# Fitting a nanobody to SecB

Near the end of the target's chain, a phenylalanine projects from a helix, offering a binder a broad, greasy ring. The target is the preprotein translocase subunit SecB from Coprobacillus cateniformis, and the binder is a 125-residue nanobody. All structures and binding effects here are model predictions, not laboratory measurements.

Target sequence: MLEYTIQDHEVIRNQFEVNQNNEHVNENLELDISGEIAVPTYDNNSNDIQVNIILTLGNDETRFKFLIETVTIISLLNQVSDIEQNCSDIAIQKTIETSNQILKIYNFNDITIPLPETASEIFES

Starting nanobody: DVQLVESGGGSVQAGGSLRLSCAASGKTSGINIMGWFRQAPGKEREGVAAGARVGGSTYYADSVKGRFTVSLDNAENTVYLQMNSLKPEDTALYYCAAVRYTVSVRGTRYNVFYWGQGTQVTVSS

A model of the two together, with the target as the first chain:
Amino acid sequence: MLEYTIQDHEVIRNQFEVNQNNEHVNENLELDISGEIAVPTYDNNSNDIQVNIILTLGNDETRFKFLIETVTIISLLNQVSDIEQNCSDIAIQKTIETSNQILKIYNFNDITIPLPETASEIFES
Amino acid sequence: DVQLVESGGGSVQAGGSLRLSCAASGKTSGINIMGWFRQAPGKEREGVAAGARVGGSTYYADSVKGRFTVSLDNAENTVYLQMNSLKPEDTALYYCAAVRYTVSVRGTRYNVFYWGQGTQVTVSS
Repeated sequence: MLEYTIQDHEVIRNQFEVNQNNEHVNENLELDISGEIAVPTYDNNSNDIQVNIILTLGNDETRFKFLIETVTIISLLNQVSDIEQNCSDIAIQKTIETSNQILKIYNFNDITIPLPETASEIFES
Repeated sequence: DVQLVESGGGSVQAGGSLRLSCAASGKTSGINIMGWFRQAPGKEREGVAAGARVGGSTYYADSVKGRFTVSLDNAENTVYLQMNSLKPEDTALYYCAAVRYTVSVRGTRYNVFYWGQGTQVTVSS
């Protein structure tokens, strides 16, 4: 069972552009998630793991175009395998939660970004 | 808008190895998972192995665990399948697949699959 705390979660980039022409927009918003795990460089007293996530939603042909970049600092409370996968999944979930809050601020209340399916969920079924 | 080209198939004796490659070109932003399906004559297509471009999520079918390894080169938009200890049962047409996440205006997760033409793997006893 994975145990962790999120020490910090910051939005370091946020770009939201509303498409003013709604007559010919694509209803399906493309979701892209990328990022990297950054290990502490040399701080002997830090076991925190830094994950940077970039999420984009939509494009020039949809209702809006949204980009967010976050930095999430995670402390693992137990030893687990697959640290990169676990920490990336935590940061992605937190970034999606933040993105959904931003969507509500822009009054896009009919859109909620779900958690992405895993490789197993997609390829096993 | 996404083109997938497989290579590396061929014929090999049981116990041998092959390495499949699949390069994605075109509108590759938003492709979050890449992997492999296979289909033997008279059988249904089945998932073999897949990996996420971020997060490290992987999938392996039980029949290939420990023998096959999927890896991704994000800079080259390429997924690889290293197939070791091949068995006659692995004989199939292997399809590369790429998955784009989308979110509909109703907030529903909607995955778009892109498929290659397939590359034949034949394992003789």

Numbering runs sequentially along each chain, with no antibody scheme. Substitutions are always in the binder, and each mutant is built on and compared with the incumbent, the best design so far.

## The Phe123 helix and its surroundings

What happens with G30F in CDR1 and Y59N in CDR2?

Prediction: The modelled interface deteriorates sharply. In the starting binder, Gly30 makes a backbone hydrogen bond to target Asp32, and Tyr59 lies against target Ala119, Ser120, Phe123 and Glu124. The mutant cannot be placed reliably, and either substitution could be responsible.

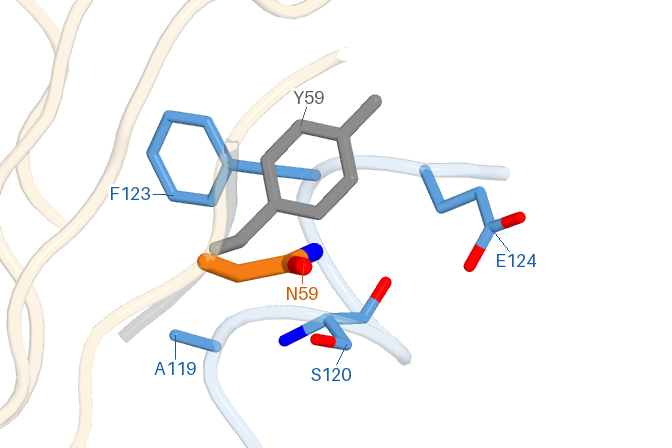
Y59N, overlaid on the earlier design's pose near target Ala119, Ser120, Phe123 and Glu124, with the old side chain gray, the new one orange and target residues blue. Here and below, any dashes link polar atoms that lie close in one sampled model; the text follows the consensus of the predictions, so the two can differ.

How do V99T and R109L, both in CDR3, fare?

Prediction: The pair is predicted to be harmless, with no real gain. Binder Thr99 only grazes target Ile122 and Phe123, where valine packed. Binder Leu109 trades arginine's salt bridge to target Glu117 and hydrogen bond to the Leu115 backbone for contact with Pro114. The incumbent stays.

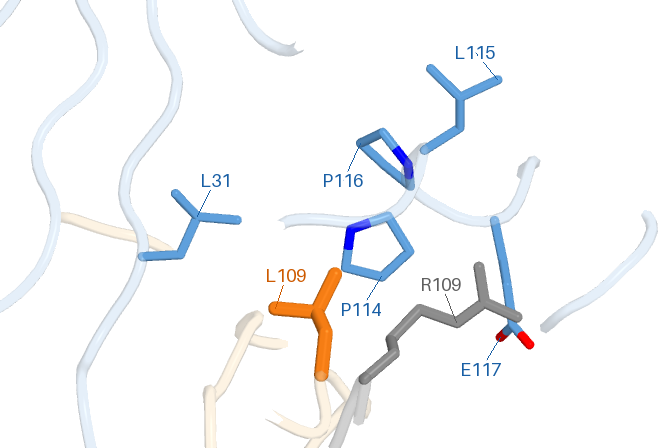
R109L beside target Pro114, Leu115, Pro116 and Glu117.

What does Y59T do alone?

Prediction: It is predicted to weaken binding. The mutant's pose is uncertain, but threonine is probably too short to replace tyrosine's broad contact around target Phe123.

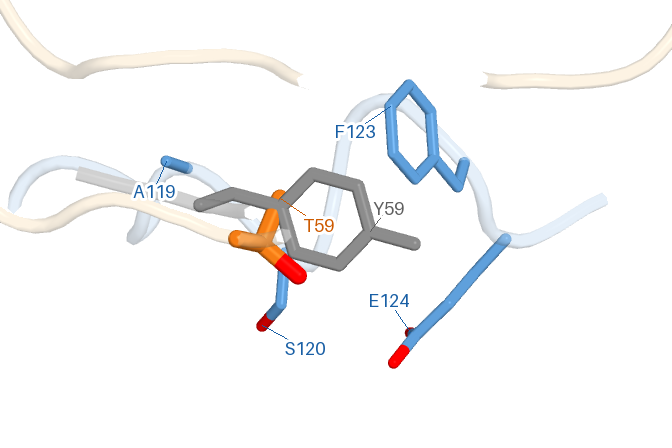
Y59T near target Ala119, Ser120, Phe123 and Glu124.

What about G56R in CDR2 with R100F in CDR3?

Prediction: Together they are predicted to impair binding. Binder Gly56 only brushes target Gln85, while Arg100 forms a salt bridge with target Glu30. Losing that charge pair or crowding the glycine's position could hurt, but no dependable pose emerges to distinguish them.

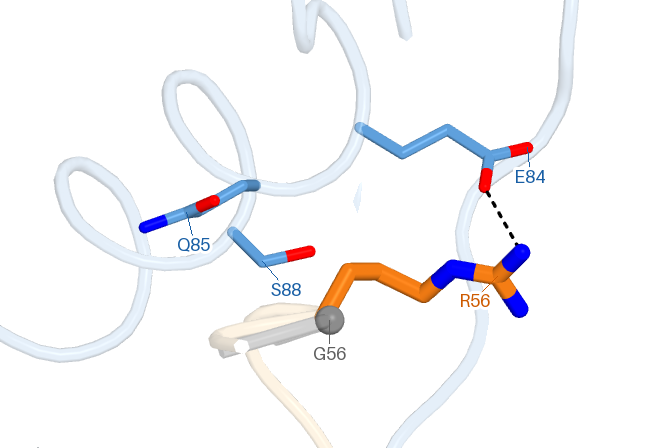
G56R near target Glu84, Gln85 and Ser88.

## The target's loops and strands

What does R109L do by itself?

Prediction: It is predicted to strengthen binding greatly, and becomes the incumbent. The binder again gives up its salt bridge to target Glu117, and Leu109 settles against target Pro114 and Pro116. Proline rings offer nonpolar surface, which plausibly suits leucine better than a charged side chain. This also suggests that V99T cancelled the benefit earlier.

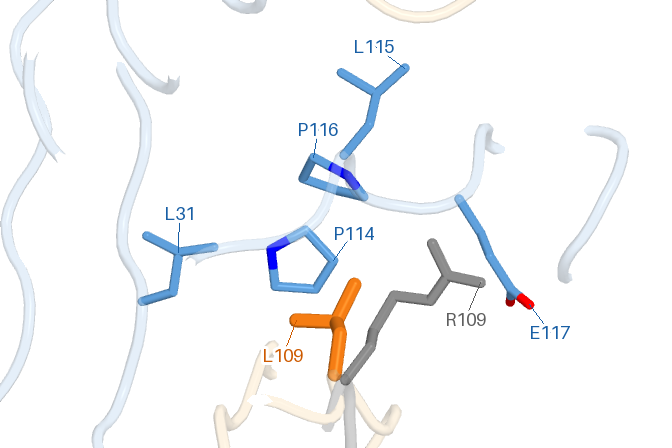
R109L with target Leu31, Pro114, Pro116 and Glu117.

How does the interface respond to N32Q in CDR1 and V105P in CDR3?

Prediction: The modelled interface improves, and both are carried forward. Binder Asn32 hydrogen-bonded to the backbone of target Leu31 and Ile33. The longer glutamine keeps the Ile33 bond and reaches target Asp32 instead of Leu31. Binder Pro105 rests on target Glu27 as valine did, and may stiffen the loop. Their separate contributions are unknown.

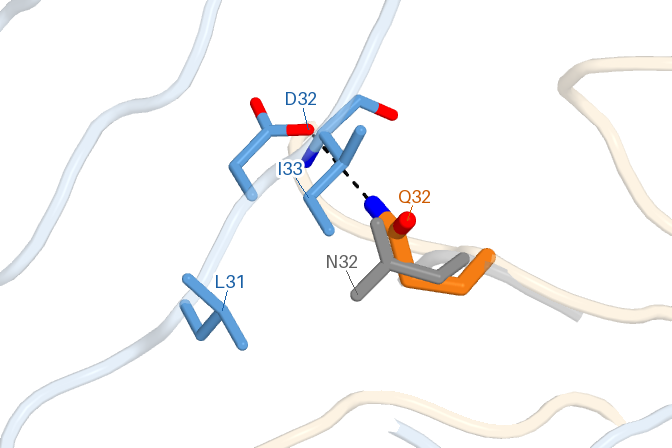
N32Q beside target Leu31, Asp32 and Ile33.

What follows from V54F in CDR2 and G107N in CDR3?

Prediction: The pair is predicted to improve binding and joins the incumbent. Binder Val54 touched target Ser34 and Ile92; phenylalanine also reaches Gly35, Glu36, Ile53 and Ser88, spanning strands and helix. Binder Asn107 hydrogen-bonds to the side chain and backbone of target Thr112, which glycine hardly reached. Either or both could supply the gain.

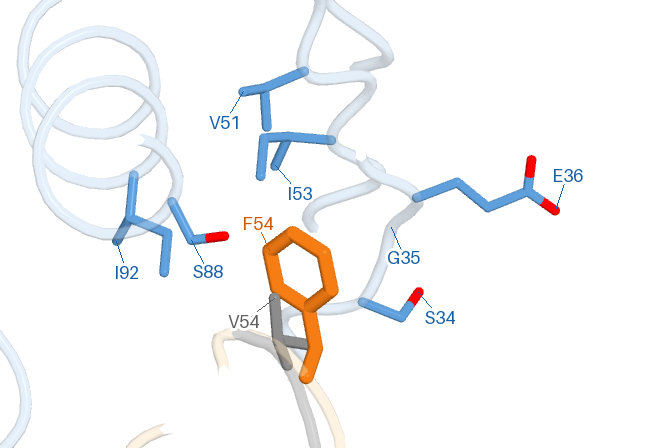
V54F among target Ser34, Gly35, Glu36, Ile53, Ser88 and Ile92.

What is the effect of Y101R in CDR3?

Prediction: It is predicted to be harmful. Binder Arg101 preserves tyrosine's hydrogen bonds to the backbone of target Leu31 and Glu117, and its contact with Pro116, but no longer packs against Leu31. That leucine probably favors an aromatic neighbor over a flexible, charged one.

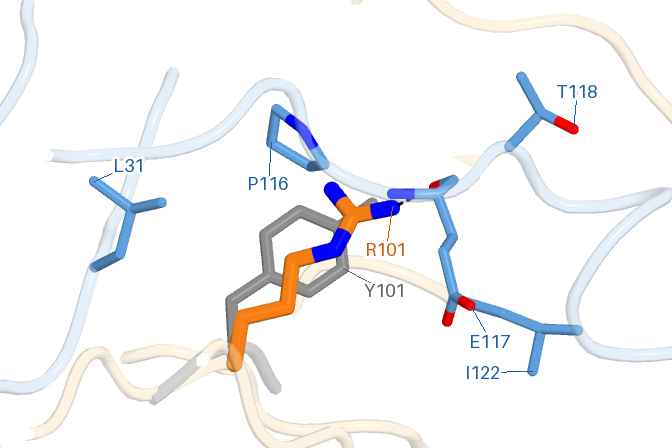
Y101R near target Leu31, Pro116 and Glu117.

## Around the target's helices

How do F54H in CDR2 and A97L in CDR3 fare?

Prediction: They are predicted to weaken binding severely. Binder His54 touches target Ile33 and Ile92 but loses most of phenylalanine's reach, perhaps because its ring is smaller and more polar. Binder Leu97 meets target Phe123 as alanine did, yet binder Val99 loses that contact, so crowding may contribute too.

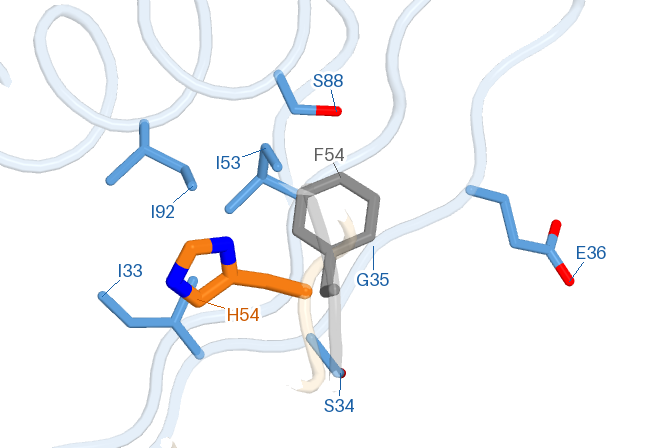
F54H among target Ile33, Ser34, Gly35, Ile53, Ser88 and Ile92.

What about Y59S with the CDR3 substitution F113Y?

Prediction: The modelled interface deteriorates. Binder Ser59 retains target Ala119 and Ser120 but falls short of Phe123 and Glu124. Binder Tyr113 exchanges packing against target Ile122 for a hydrogen bond to Ser125. Both give up nonpolar contact with this helix, a likely cost.

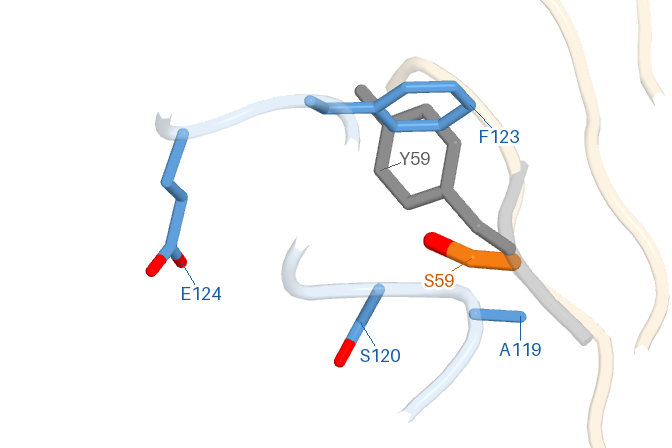
Y59S beside target Ala119, Ser120, Phe123 and Glu124.

What happens with G35V in CDR1 and P105K in CDR3?

Prediction: This mutant is predicted to impair binding. Binder Val35, like glycine, scarcely meets target Phe123, while binder Ile33 and Phe37 lose their hold on that ring, possibly displaced by the added bulk. Binder Lys105 gives up proline's packing against target Glu27 and forms no salt bridge in return.

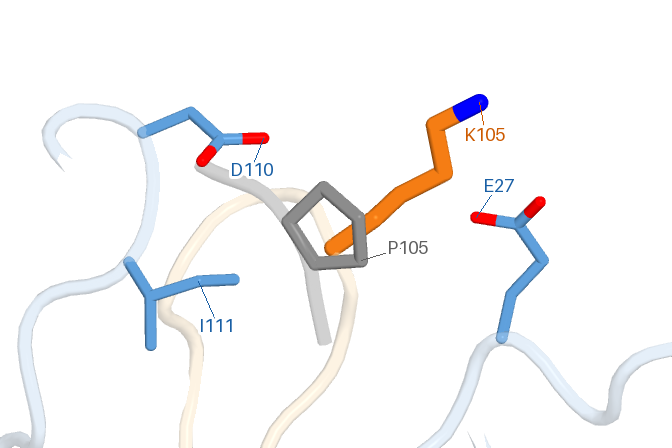
P105K near target Glu27, Asp110 and Ile111.

How does CDR2 respond to F54N and G56N?

Prediction: The pair is predicted to be very harmful. Binder Asn54 only skims target Ile33 and Ile92, leaving the surface phenylalanine covered. Binder Asn56 gains a hydrogen bond to target Asp89, which apparently cannot make up for the lost packing.

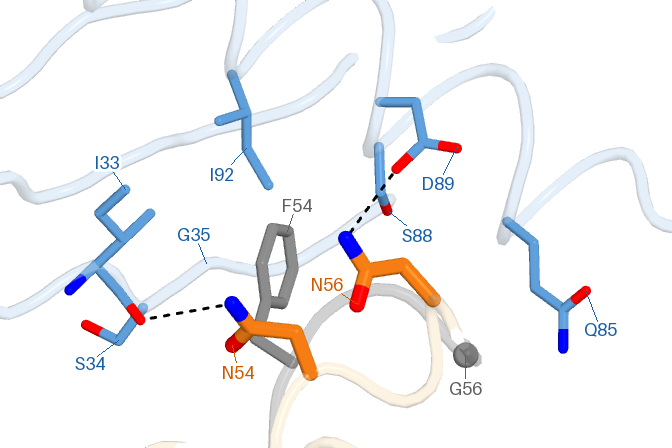
F54N and G56N near target Ile33, Ser34, Gln85, Ser88, Asp89 and Ile92.

## The rim and core of the interface

What do T108E and Y110E do in CDR3?

Prediction: They are predicted to be helpful, and the mutant becomes the incumbent. Neither original residue has a steady target contact; afterwards binder Glu108 merely brushes target Pro114, and Glu110 still has none. Nearby, binder Asn107 gains contacts with target Asp110 and Ile111, but others are lost elsewhere. The contacts do not clearly explain the gain.

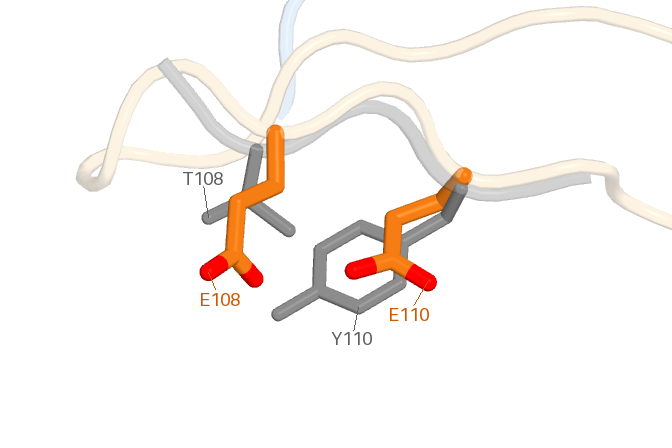
T108E and Y110E, with no target residue close enough to be drawn.

What comes of F54M and Y59K, both in CDR2?

Prediction: They are predicted to weaken binding. Binder Met54 keeps only target Gly35 and Ser88 from phenylalanine's contacts. Binder Lys59 still lies along target Ala119, Ser120 and Phe123 but loses Glu124, despite the opposite charge. Flexible chains seem poor replacements for these rings, though the blame cannot be divided.

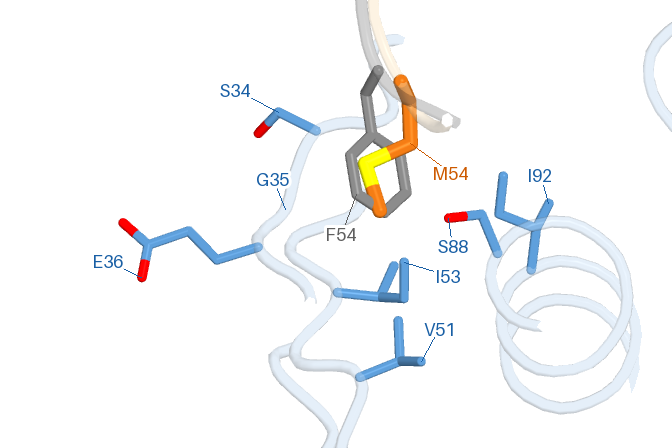
F54M among target Ser34, Gly35, Glu36, Ile53, Ser88 and Ile92.

How do S57A in CDR2 and V99L in CDR3 fare?

Prediction: The modelled interface is about as good as before, so the incumbent stays. Binder Ala57 loses serine's hydrogen bond to the target Ala119 backbone and touches Gln85 instead. Binder Leu99 contacts target Ile122 in place of Phe123. These may be roughly even trades.

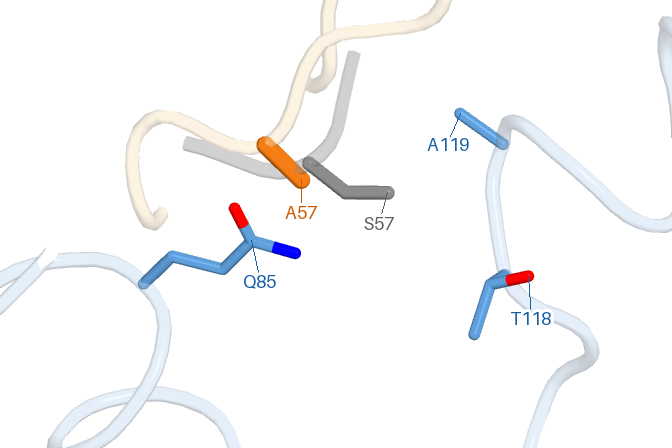
S57A near target Gln85, Thr118 and Ala119.

What is the effect of G30L and I33P in CDR1?

Prediction: The pair is predicted to impair binding. Binder Leu30 packs against target Glu30 and Asp32, which glycine only grazed, and binder Pro33 keeps isoleucine's contacts with target Ala119 and Phe123. Binder Gln32 loses its packing against target Asp32. A greasy group beside acids or a constrained backbone could be at fault; the contacts do not settle it.

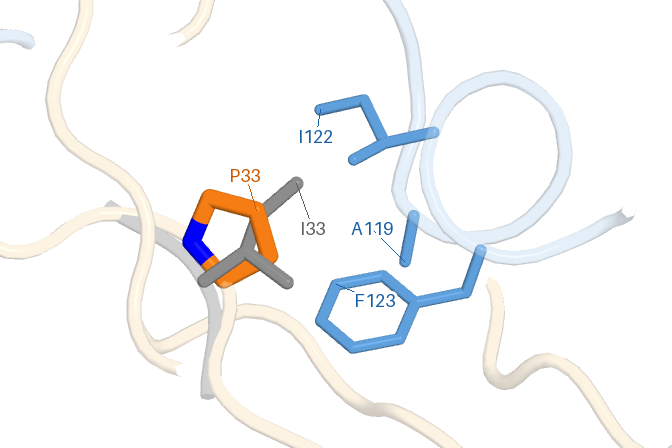
I33P beside target Ala119, Ile122 and Phe123.

## What SecB wants from a binder

The best design carries N32Q, V54F, V105P, G107N, T108E, R109L and Y110E. It has a confidently modelled interface and is predicted to bind far better than the starting nanobody.

Final nanobody: DVQLVESGGGSVQAGGSLRLSCAASGKTSGIQIMGWFRQAPGKEREGVAAGARFGGSTYYADSVKGRFTVSLDNAENTVYLQMNSLKPEDTALYYCAAVRYTVSPRNELENVFYWGQGTQVTVSS

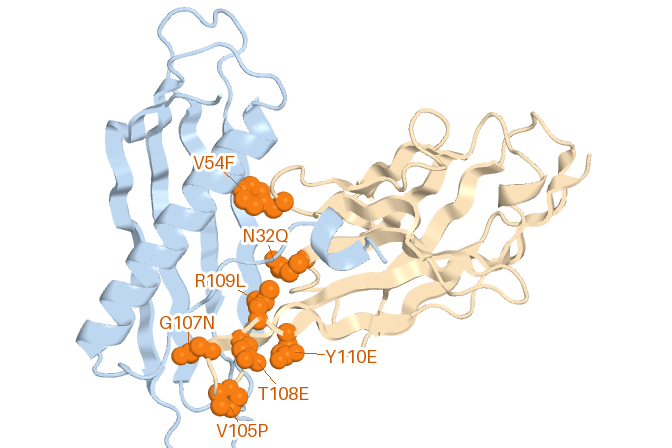
The final complex, with the target pale blue, the binder pale orange and side chains that differ from the start as orange spheres.

The predictions favor a nonpolar cradle for target Phe123, formed by binder Ile33, Phe37, Ala50, Tyr59, Ala97 and Val99, with binder Phe113 against target Ile122. Single substitutions give the clearest evidence: leucine over arginine at binder position 109, against the target's prolines; tyrosine over threonine at 59; and tyrosine over arginine at 101, against target Leu31.

Paired substitutions also point to phenylalanine at binder position 54, between the target's strands and Ile92. The favored design pairs the backbone of binder Tyr101 and Val103 with the target's strand, uses the amides of Gln32 and Asn107 for hydrogen bonds, and retains Arg100 opposite target Glu30. Its Pro105, Glu108 and Glu110 arrive in helpful pairs, without individual proof.

The predictions argue against replacing the binder's rings at 54, 59 and 101 with smaller, more polar or flexible side chains and, less certainly, against adding bulk at 30, 35, 56 and 97. On this target, a new hydrogen bond appears to be poor compensation for lost nonpolar packing.